The surface this nanobody covers is a mostly helical patch near the C-terminal end of its target, a eukaryotic magnesium chelatase sequence that may represent just one domain of the protein. Hydrophobic and charged side chains lie close together there.

Target sequence: MKAFEPGLLAKANRGILYVDEVNLLDDHLVDILLDSAASGWNTVEREGVSIKHPARFVLVGSGNPEEGELRPQLLDRFGMHAEIKTVCDASTRFKVVEERLKFDRNPEKFLDKEYDNLEHIRSTIKKAQYLLPKVKLSYEFRLLISQVCSELNIEGLRGDIVVNRAAKAHAALNDNTVVGASDIMSIIVLCLRHRLRKDPLGSAVTSQDKILALFAEKFNDYITL

Starting nanobody: QVQLVESGGGLVQAGGSLRLSCGASGTILAFAYMGWYRQASGKQRELVASISVLGRTKYADSVKGRFTISRDNAKNTVYLQMNSLKPEDTAVYYCKAERYTTSGRYDYWGQGTQVTVSS

Predicted structure:
């Protein structure tokens, strides 16, 4: 039996795999990444032998939409989507520059400060991971989530499932065992914005505004006074 | 920045009718709710009627059966048809829109339009 060397996906097991410019990858490669992330296994064929290995990771992709878009079917397989904008506010730009200058002046002191912040974040995540299996999402809220997805004409149930899971994770991060409407409101745009069908007639309404308006309508009794 | 402009107010005799319009500077599909509030002299502002993005309406008990709220998404306008007007309907009428973000709710108000019902 020939020895098998772990691939990149085997090295990412139990971690995060970040892919820069994922929209420029061949669709076949994106399929492999998404299949491995979903199943927790990767199949590698080398020298006529097919081997499975563990590949439990979180896939994070980034890209510039002006340089190409993933096919809708591939994009839909990502759980969440965010639009990242550059910092344009002068006050915020100044603060970022000030922090960089502090780092350049005394890297050791800066790293010591950031260590404490990172340990706080790690502790919060560990607590949330412990709590997550205990978090409950009511039948009524699950129904309301599906009503929002239905009104948005989202095909399939991946959107519903992702909102369900993200809402529980958000509640766990806030040390809560019951999902509230505010948890869903915080994450629903990230979960659904890339799943909307394009409007062939154009629209003045952003994806975010459309999603949040329907969310507010369905959850009215739980988010208004 | 969204702007709301009311029109259609004025003086009318009891039993008469008025139609208020609230034009938005942008699409009204971005608002979960739009509605009409009124404030009589020396009183608190109160809800008159509201309409959701899905078309669900709500009315104050004092105006049910006399007032009808409607929306025209193509014109970005919300209407309040006021029939069988009474002197107690005299107030400044305000258009309100509610927009939701991931961090909270933002309220937008028009400048108001005076409705005066003479006996």
């Amino acid at each position: 039996m020939k020895a098998f060397e772990p691939g990149l996906l085997a090295k990412a097991n139990r971690g995060i795999l970040y892919v820069d410019e994922v929209n420029l990858l061949d669709d076949h490669l994106v399929d492999i990444l998404l299949d491995s992330a979903a199943s927790g296994w990767n199949t590698v064929e080398r020298e006529g032998v097919s081997i499975k290995h563990p590949a439990r990771f979180v896939l994070v992709g980034s890209g510039n939409p002006e340089e190409g878009e993933l096919r809708p079917q591939l994009l839909d397989r990502f759980g969440m989507h965010a639009e990242i904008k550059t910092v344009c506010d002068a006050s915020t730009r100044f603060k970022v520059v000030e922090e960089r200058l502090k780092f350049d002046r005394n890297p050791e002191k800066f790293l010591d400060k950031e260590y404490d912040n990172l340990e706080h974040i790690r502790s919060t995540i560990k607590k949330a991971q412990y709590l997550l299996p205990k978090v409950k999402l009511s039948y009524e809220f699950r129904l309301l989530i599906s009503q929002v997805c239905s009104e948005l004409n989202i095909e399939g149930l991946r959107g519903d499932i992702v909102v369900n899971r993200a809402a529980k994770a958000h509640a766990a991060l806030n040390d809560n065992t019951v999902v509230g409407a505010s948890d869903i409101m915080s994450i629903i745009v990230l979960c659904l914005r890339h799943r909307l069908r394009k409007d062939p007639l154009g629209s003045a309404v952003t994806s975010q505004d459309k999603i949040l308006a329907l969310f507010a309508e369905k959850f009215n009794d739980y988010i208004t006074l | 920045q969204v702007q709301l402009v009311e029109s259609g107010g004025g003086l009318v005799q009891a039993g008469g009718s008025l139609r208020l319009s609230c034009g938005a500077s942008g699409t009204i599909l971005a608002f979960a709710y739009m509605g009409w509030y009124r404030q009589a002299s020396g009183k608190q502002r109160e809800l008159v009627a509201s309409i959701s993005v899905l078309g669900r309406t709500k009315y104050a008990d004092s105006v049910k059966g006399r007032f009808t709220i409607s929306r025209d998404n193509a014109k970005n306008t919300v209407y309040l048809q006021m029939n069988s007007l009474k002197p107690e309907d005299t107030a400044v009428y305000y258009c309100k829109a509610e927009r939701y973000t991931t961090s909270g709710r933002y309220d937008y108000w028009g400048q108001g339009t005076q409705v005066t019902v003479s006996s």

At the outset, binder A32 in CDR1 rests on target A213, and binder L54 in CDR2 lies against target L214. In CDR3, Y100 contacts target A216 and I223, while T102 meets target S186 and V189. All structures and outcomes here come from computational prediction, and none is measured in a laboratory. Each mutant is made from, and compared with, the best design so far, called the baseline.

## Mutant 1: L54S

With L54S in CDR2, the modelled interface improves. The leucine offers a hydrophobic contact with target L214, whereas serine hydrogen-bonds to target E217, with both side chain and backbone involved. Its neighbors join in: binder S52 now touches E217, and binder V53 settles against L214 and E217. Binder T102 loses its contacts with target S186 and V189, but the polar attachment around the glutamate appears to outweigh this. L54S enters the baseline.

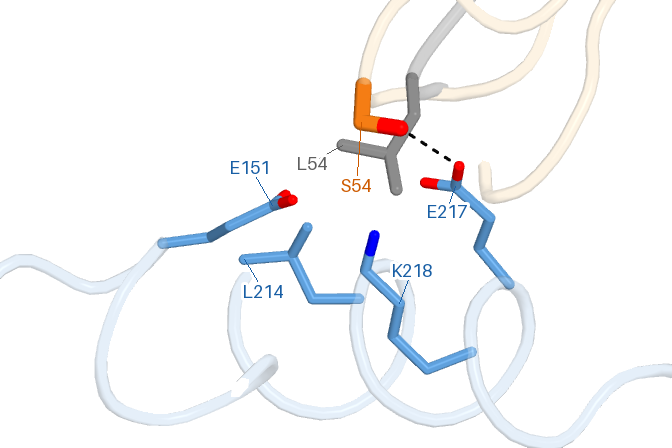
L54S beside target E151, L214, E217 and K218, with the old side chain in gray, the new one in orange and target residues in blue. The close-ups each come from a single predicted structure, whose polar contacts are dashed; the text goes by what most predictions agree on, which may be fewer bonds.

## Mutant 2: V53I

V53I, one position earlier in CDR2, is predicted to be tolerated, with no clear gain. Valine and isoleucine are both branched and hydrophobic, and both sit on target A213, L214 and E217. A contact appears elsewhere, between binder I28 and target A204, without evident benefit. The baseline keeps valine.

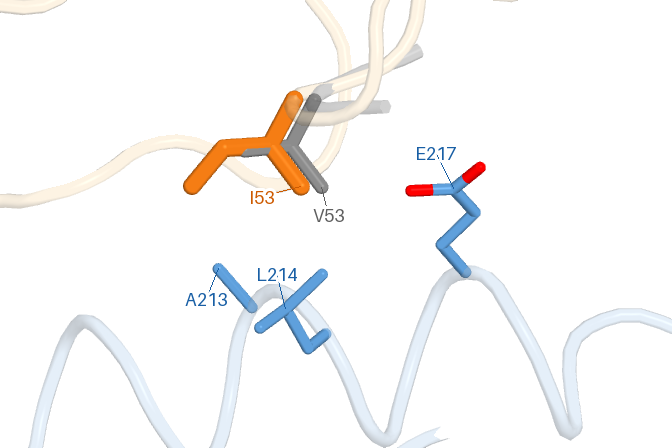
V53I with target A213, L214 and E217.

## Mutant 3: S54I

The S54I mutation is computed to be unfavorable. Isoleucine touches target L214 and E217, but it has no hydroxyl, and the hydrogen bonds from this position to E217 disappear. Binder S52 also loses its hydrogen bond to that glutamate, and binder V53 loses contact with it. A new salt bridge from binder R56 to E217 apparently cannot replace this network, so S54 stays.

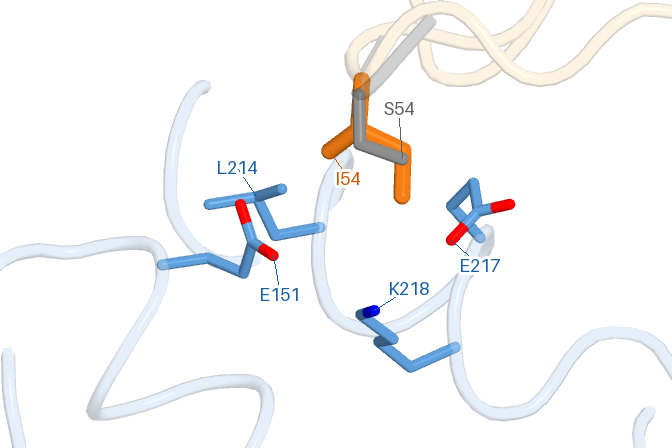
S54I near target E151, L214, E217 and K218.

## Mutant 4: T27E

The mutant carrying T27E in CDR1 is expected to be a much weaker binder. Threonine lies against target V205, while the glutamate version cannot be placed reliably on the target. A longer, negatively charged side chain may be ill suited to a spot beside hydrophobic V205 and near the target's acidic D209, though without a dependable structure this is conjecture. T27 is retained.

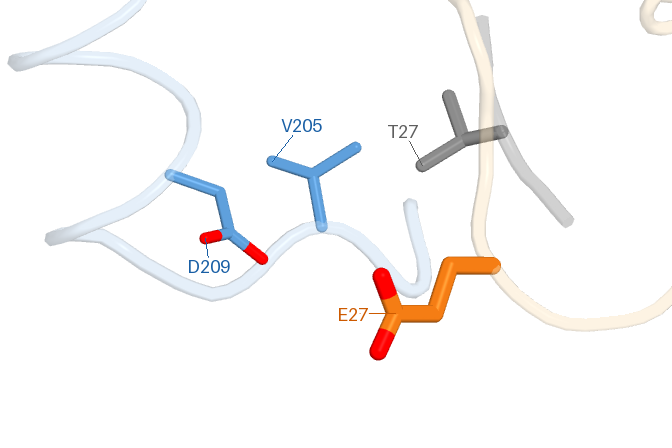
T27E laid onto the baseline pose, with target V205 and D209.

## Mutant 5: V53E

V53E is predicted to be severely damaging. The binder's valine occupies a patch formed by target A213, L214 and E217, and with glutamate no trustworthy binding arrangement emerges. The likely problem is an acid pressed against nonpolar side chains and another acid. That reading also fits the tolerance of isoleucine, which preserves the hydrophobic character. The baseline is unchanged.

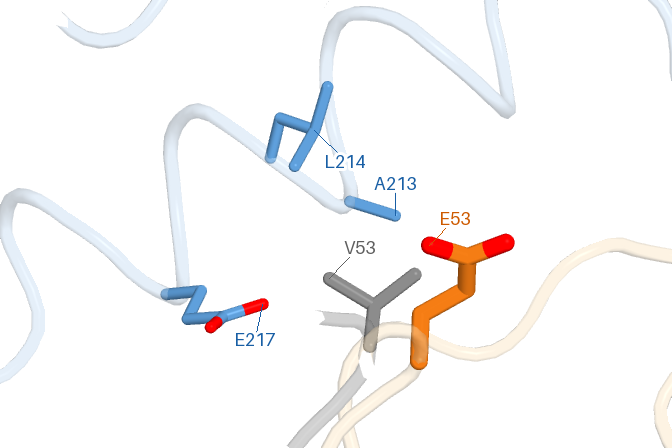
V53E alongside target A213, L214 and E217.

## Mutant 6: Y33F+Y100V

Together, Y33F in CDR1 and Y100V in CDR3 are computed to be favorable. Binder F33 keeps the tyrosine's contacts with target E217 and N220, so these do not seem to need the hydroxyl. The smaller V100 stays on target A216 and exchanges target I223 for M185. In addition, binder A32 reaches A216 and binder R56 forms a salt bridge with E217.

Trimming the two side chains may let the loops sit more snugly, but neither mutation is tested alone, so the credit belongs to the pair. Both are carried forward.

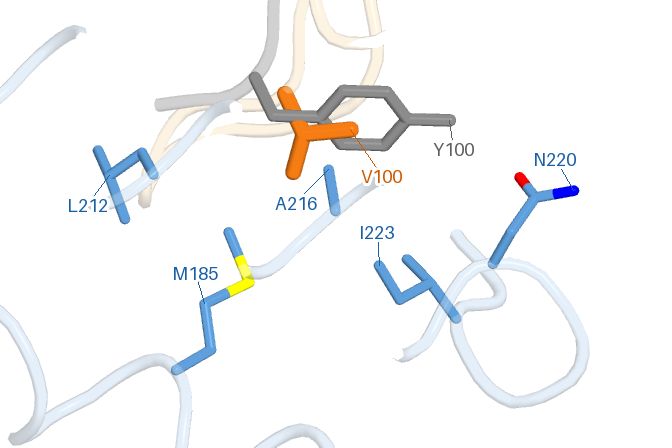
Y100V among target M185, L212, A216, N220 and I223.

## Mutant 7: T102Y

T102Y in CDR3 yields what is expected to be a stronger binder. The threonine only grazes target M185. Tyrosine spreads across target M185, V189, Q208 and L212 and makes a hydrogen bond to the M185 backbone. A broad ring with a polar tip seems well matched to this largely hydrophobic surface, most of which the baseline's threonine leaves uncovered. Elsewhere, binder S54 gains a contact with target E151, and the salt bridge from binder R56 to target E217 is lost. T102Y joins the baseline.

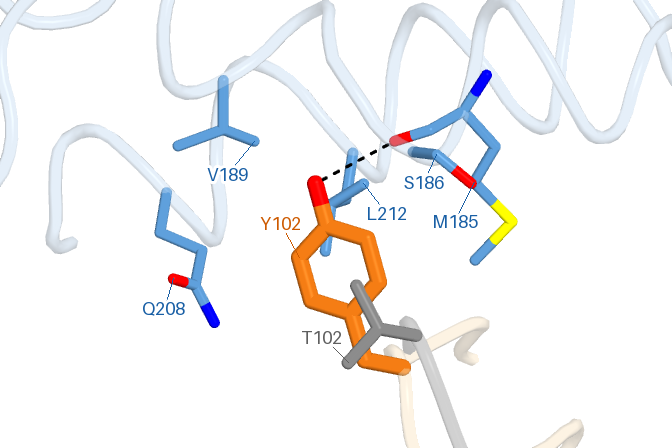
T102Y with target M185, S186, V189, Q208 and L212.

## Mutant 8: G104Y

When G104Y is introduced into CDR3, the modelled interface deteriorates. Glycine has no consistent contact with the target, and the new tyrosine merely brushes target L225. Meanwhile binder Y102 loses its hydrogen bond to the target M185 backbone and its contact with target V189. Glycine allows backbone shapes that other residues resist, so replacing it may disturb the loop that positions Y102. The mutation is dropped.

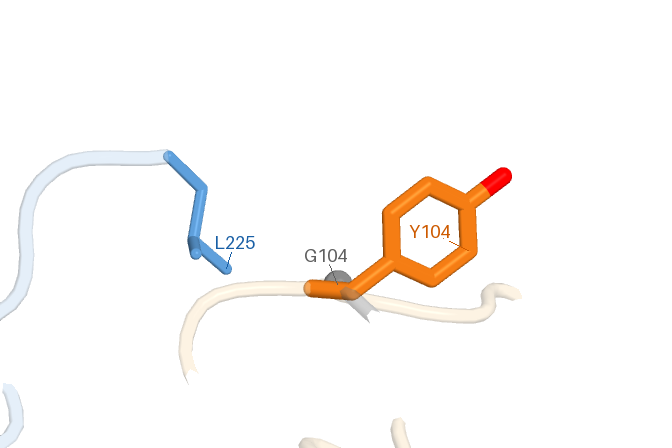
G104Y and target L225.

## Mutant 9: V100L

V100L in CDR3 is computed to be roughly neutral. Leucine preserves the valine's contacts with target M185 and A216 and extends to target F215. The site seems to have room for a somewhat longer aliphatic side chain, although the added contact brings no clear advantage. V100 remains in the baseline.

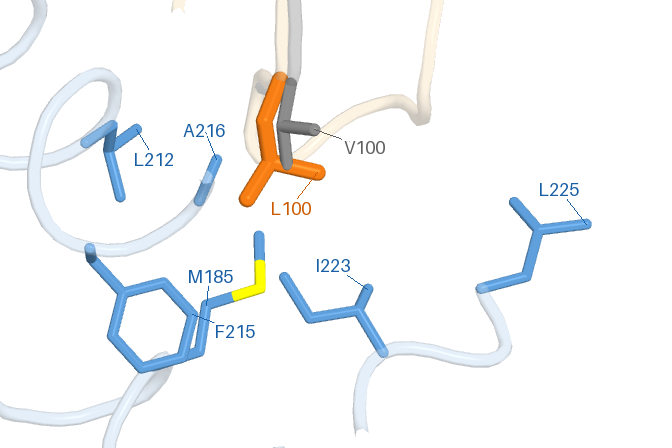
V100L amid target M185, L212, F215, A216, I223 and L225.

## Mutant 10: V53I

Tried again, now alongside F33, V100 and Y102, V53I leaves the modelled interface about as good as before. Isoleucine once more covers the same target residues as valine: A213, L214 and E217. The agreement across two backgrounds suggests that valine already supplies what this patch can use, and it is kept.

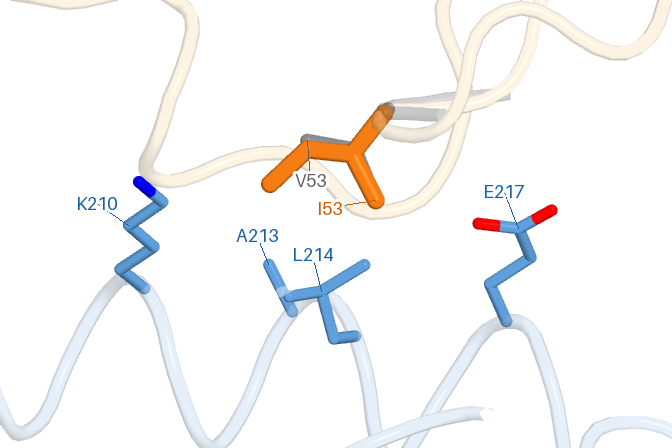
V53I next to target K210, A213, L214 and E217.

## Mutant 11: S54Y

The modelled interface deteriorates sharply with S54Y. Serine touches target E151 and hydrogen-bonds to target E217, whereas tyrosine lies on target L214 and bonds to the backbone of target K210. Binder A30 also loses contact with target D209, and the return of the salt bridge between binder R56 and E217 does not compensate. Both side chains carry a hydroxyl, but tyrosine probably holds it too far from the loop to do the serine's job. The baseline retains S54.

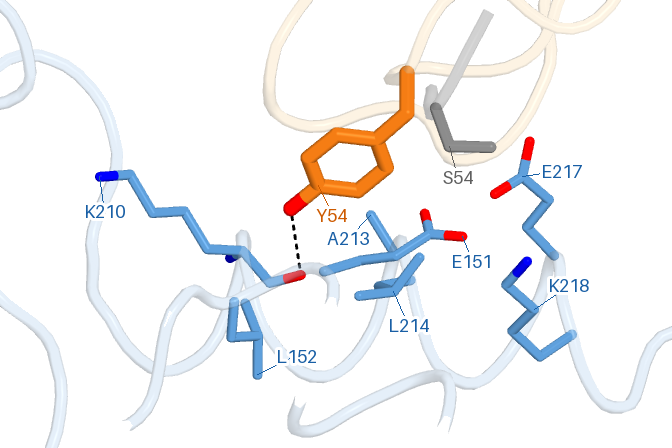
S54Y with nearby target residues, including E151, K210, L214 and E217.

## Mutant 12: F33M

F33M in CDR1 is computed to be highly unfavorable. The phenylalanine rests against target E217 and N220, but methionine finds no lasting contact and the nanobody shifts. Binder A30 leaves target D209, and binder A32 leaves target A213 and A216. New contacts, from binder F31 to target K210 and from binder Y102 to target S186, do not make up the difference. Since tyrosine and phenylalanine both hold this spot, a flat, rigid ring seems to matter more than hydrophobicity alone. F33 stays.

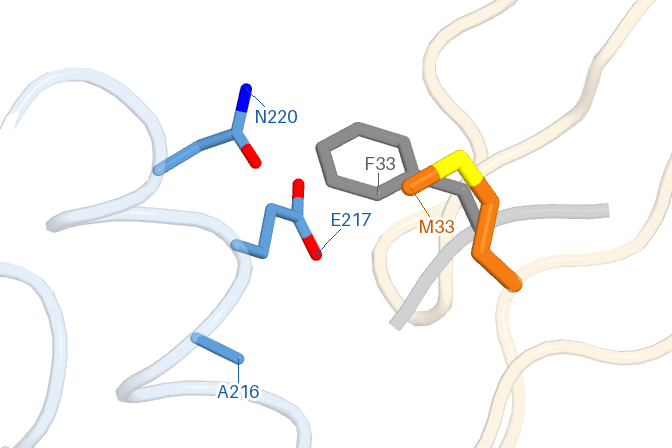
F33M beside target A216, E217 and N220.

## Mutant 13: V100Y+R105H

Combining V100Y and R105H in CDR3 is expected to give a far weaker binder. In the baseline, V100 sits on target M185 and A216, and R105 lightly touches target N220, I223 and L225. In the mutant the nanobody is repositioned: Y100 meets target H120 and makes a backbone hydrogen bond to target T124, outside the original site, while H105 has no stable partner.

Earlier designs occupy the original site with tyrosine at position 100, so that residue does not always displace the binder. The cause could be either mutation or their combination, and neither is kept.

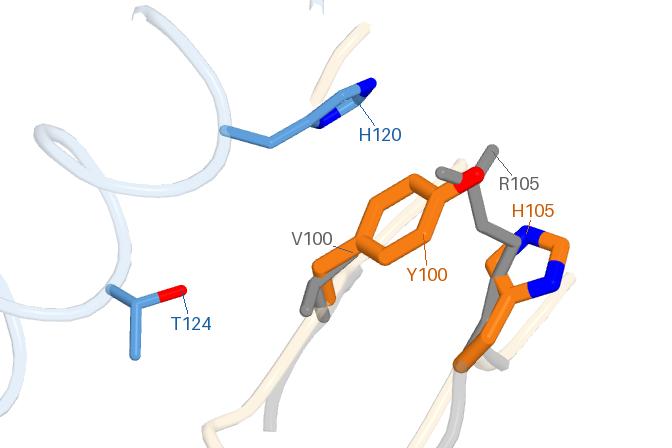
V100Y+R105H with target H120 and T124, the baseline binder laid onto the mutant's pose.

## Mutant 14: S54K

S54K is predicted to do serious damage. Where the serine version contacts target E151 and hydrogen-bonds to target E217, the lysine version has no credible placement. A positive charge might look attractive near two glutamates, but lysine is long and may simply not fit. A need for a small polar residue would also explain why leucine, isoleucine and tyrosine all fare worse than serine, which remains in place.

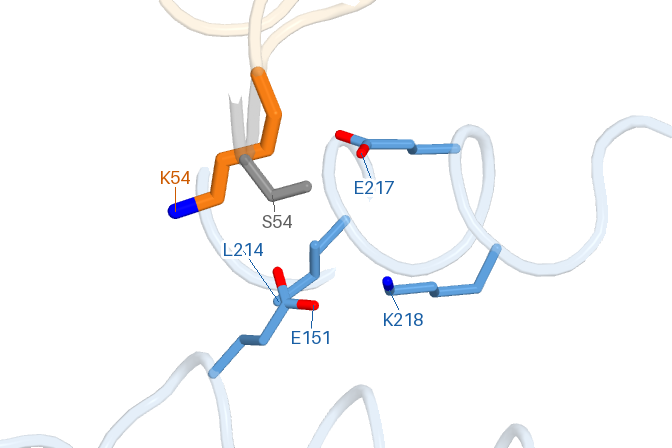
S54K with target E151, L214, E217 and K218.

## Mutant 15: R99W

R99W in CDR3 is computed to be strongly unfavorable. The arginine forms a salt bridge with target D209, and with tryptophan the binding mode becomes too uncertain to interpret. Losing the charge pair is a plausible cause, although the bulk of the new ring could also contribute. The baseline keeps R99.

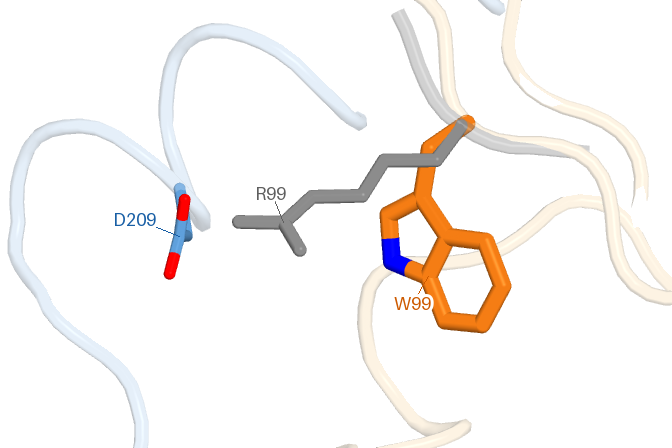
R99W superimposed on the baseline pose, with target D209.

## Mutant 16: G104F

With G104F, the nanobody is expected to bind much more weakly. Phenylalanine just skims target L225, from a position where glycine has no regular contact. Binder Y102 picks up target S186 but loses its hydrogen bond to the target M185 backbone, and binder S54 parts from target E151. Both rings tried at position 104 thus cost the same Y102 hydrogen bond, which supports an indirect effect on the loop. The contacts do not clearly explain why phenylalanine fares worse than tyrosine. G104 is retained.

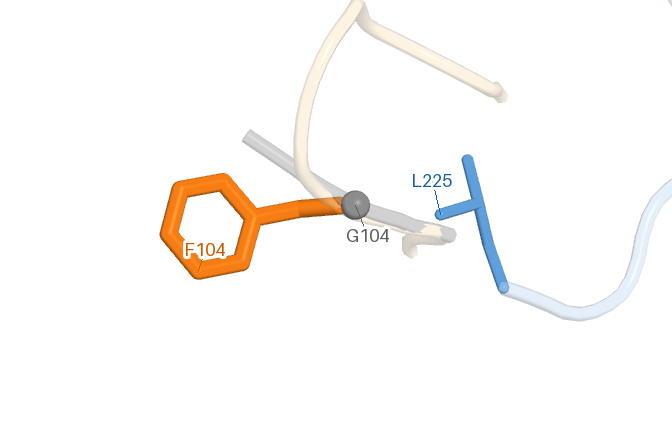
G104F and target L225.

## The resulting design and what the target wants

The best design overall is mutant 7, which carries Y33F+L54S+Y100V+T102Y. Its interface is predicted with confidence and is computed to be far more favorable than that of the starting nanobody.

Final sequence: QVQLVESGGGLVQAGGSLRLSCGASGTILAFAFMGWYRQASGKQRELVASISVSGRTKYADSVKGRFTISRDNAKNTVYLQMNSLKPEDTAVYYCKAERVTYSGRYDYWGQGTQVTVSS

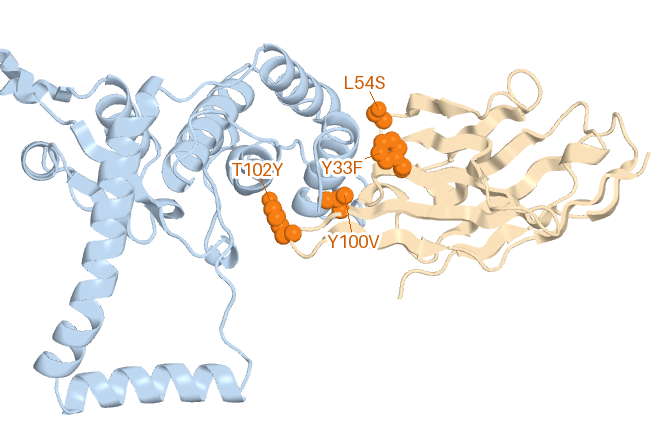
The whole final complex, with the target in pale blue, the binder in pale orange and the side chains that differ from the start as orange spheres.

The predictions favor a binder that surrounds target E217 with small hydrogen-bonding side chains, here S52 and S54. Between them, position 53 suits valine or isoleucine, lying on target A213 and L214. In CDR1 they favor an aromatic ring at position 33 against target E217 and N220, while binder A30 rests on target D209 and binder A32 on target A213 and A216.

In CDR3, the preferred arrangement has arginine at 99 paired with target D209, valine or leucine at 100 on target M185 and A216, and tyrosine at 102 spanning target M185, V189, Q208 and L212 while bonding to the M185 backbone.

The predictions argue against larger side chains at binder position 54, glutamate at 27 or 53, methionine at 33, tryptophan at 99 and aromatic rings in place of G104. They also give little reason to chase an extra contact, even a salt bridge, at the expense of the hydrogen bonds to target E217 and M185.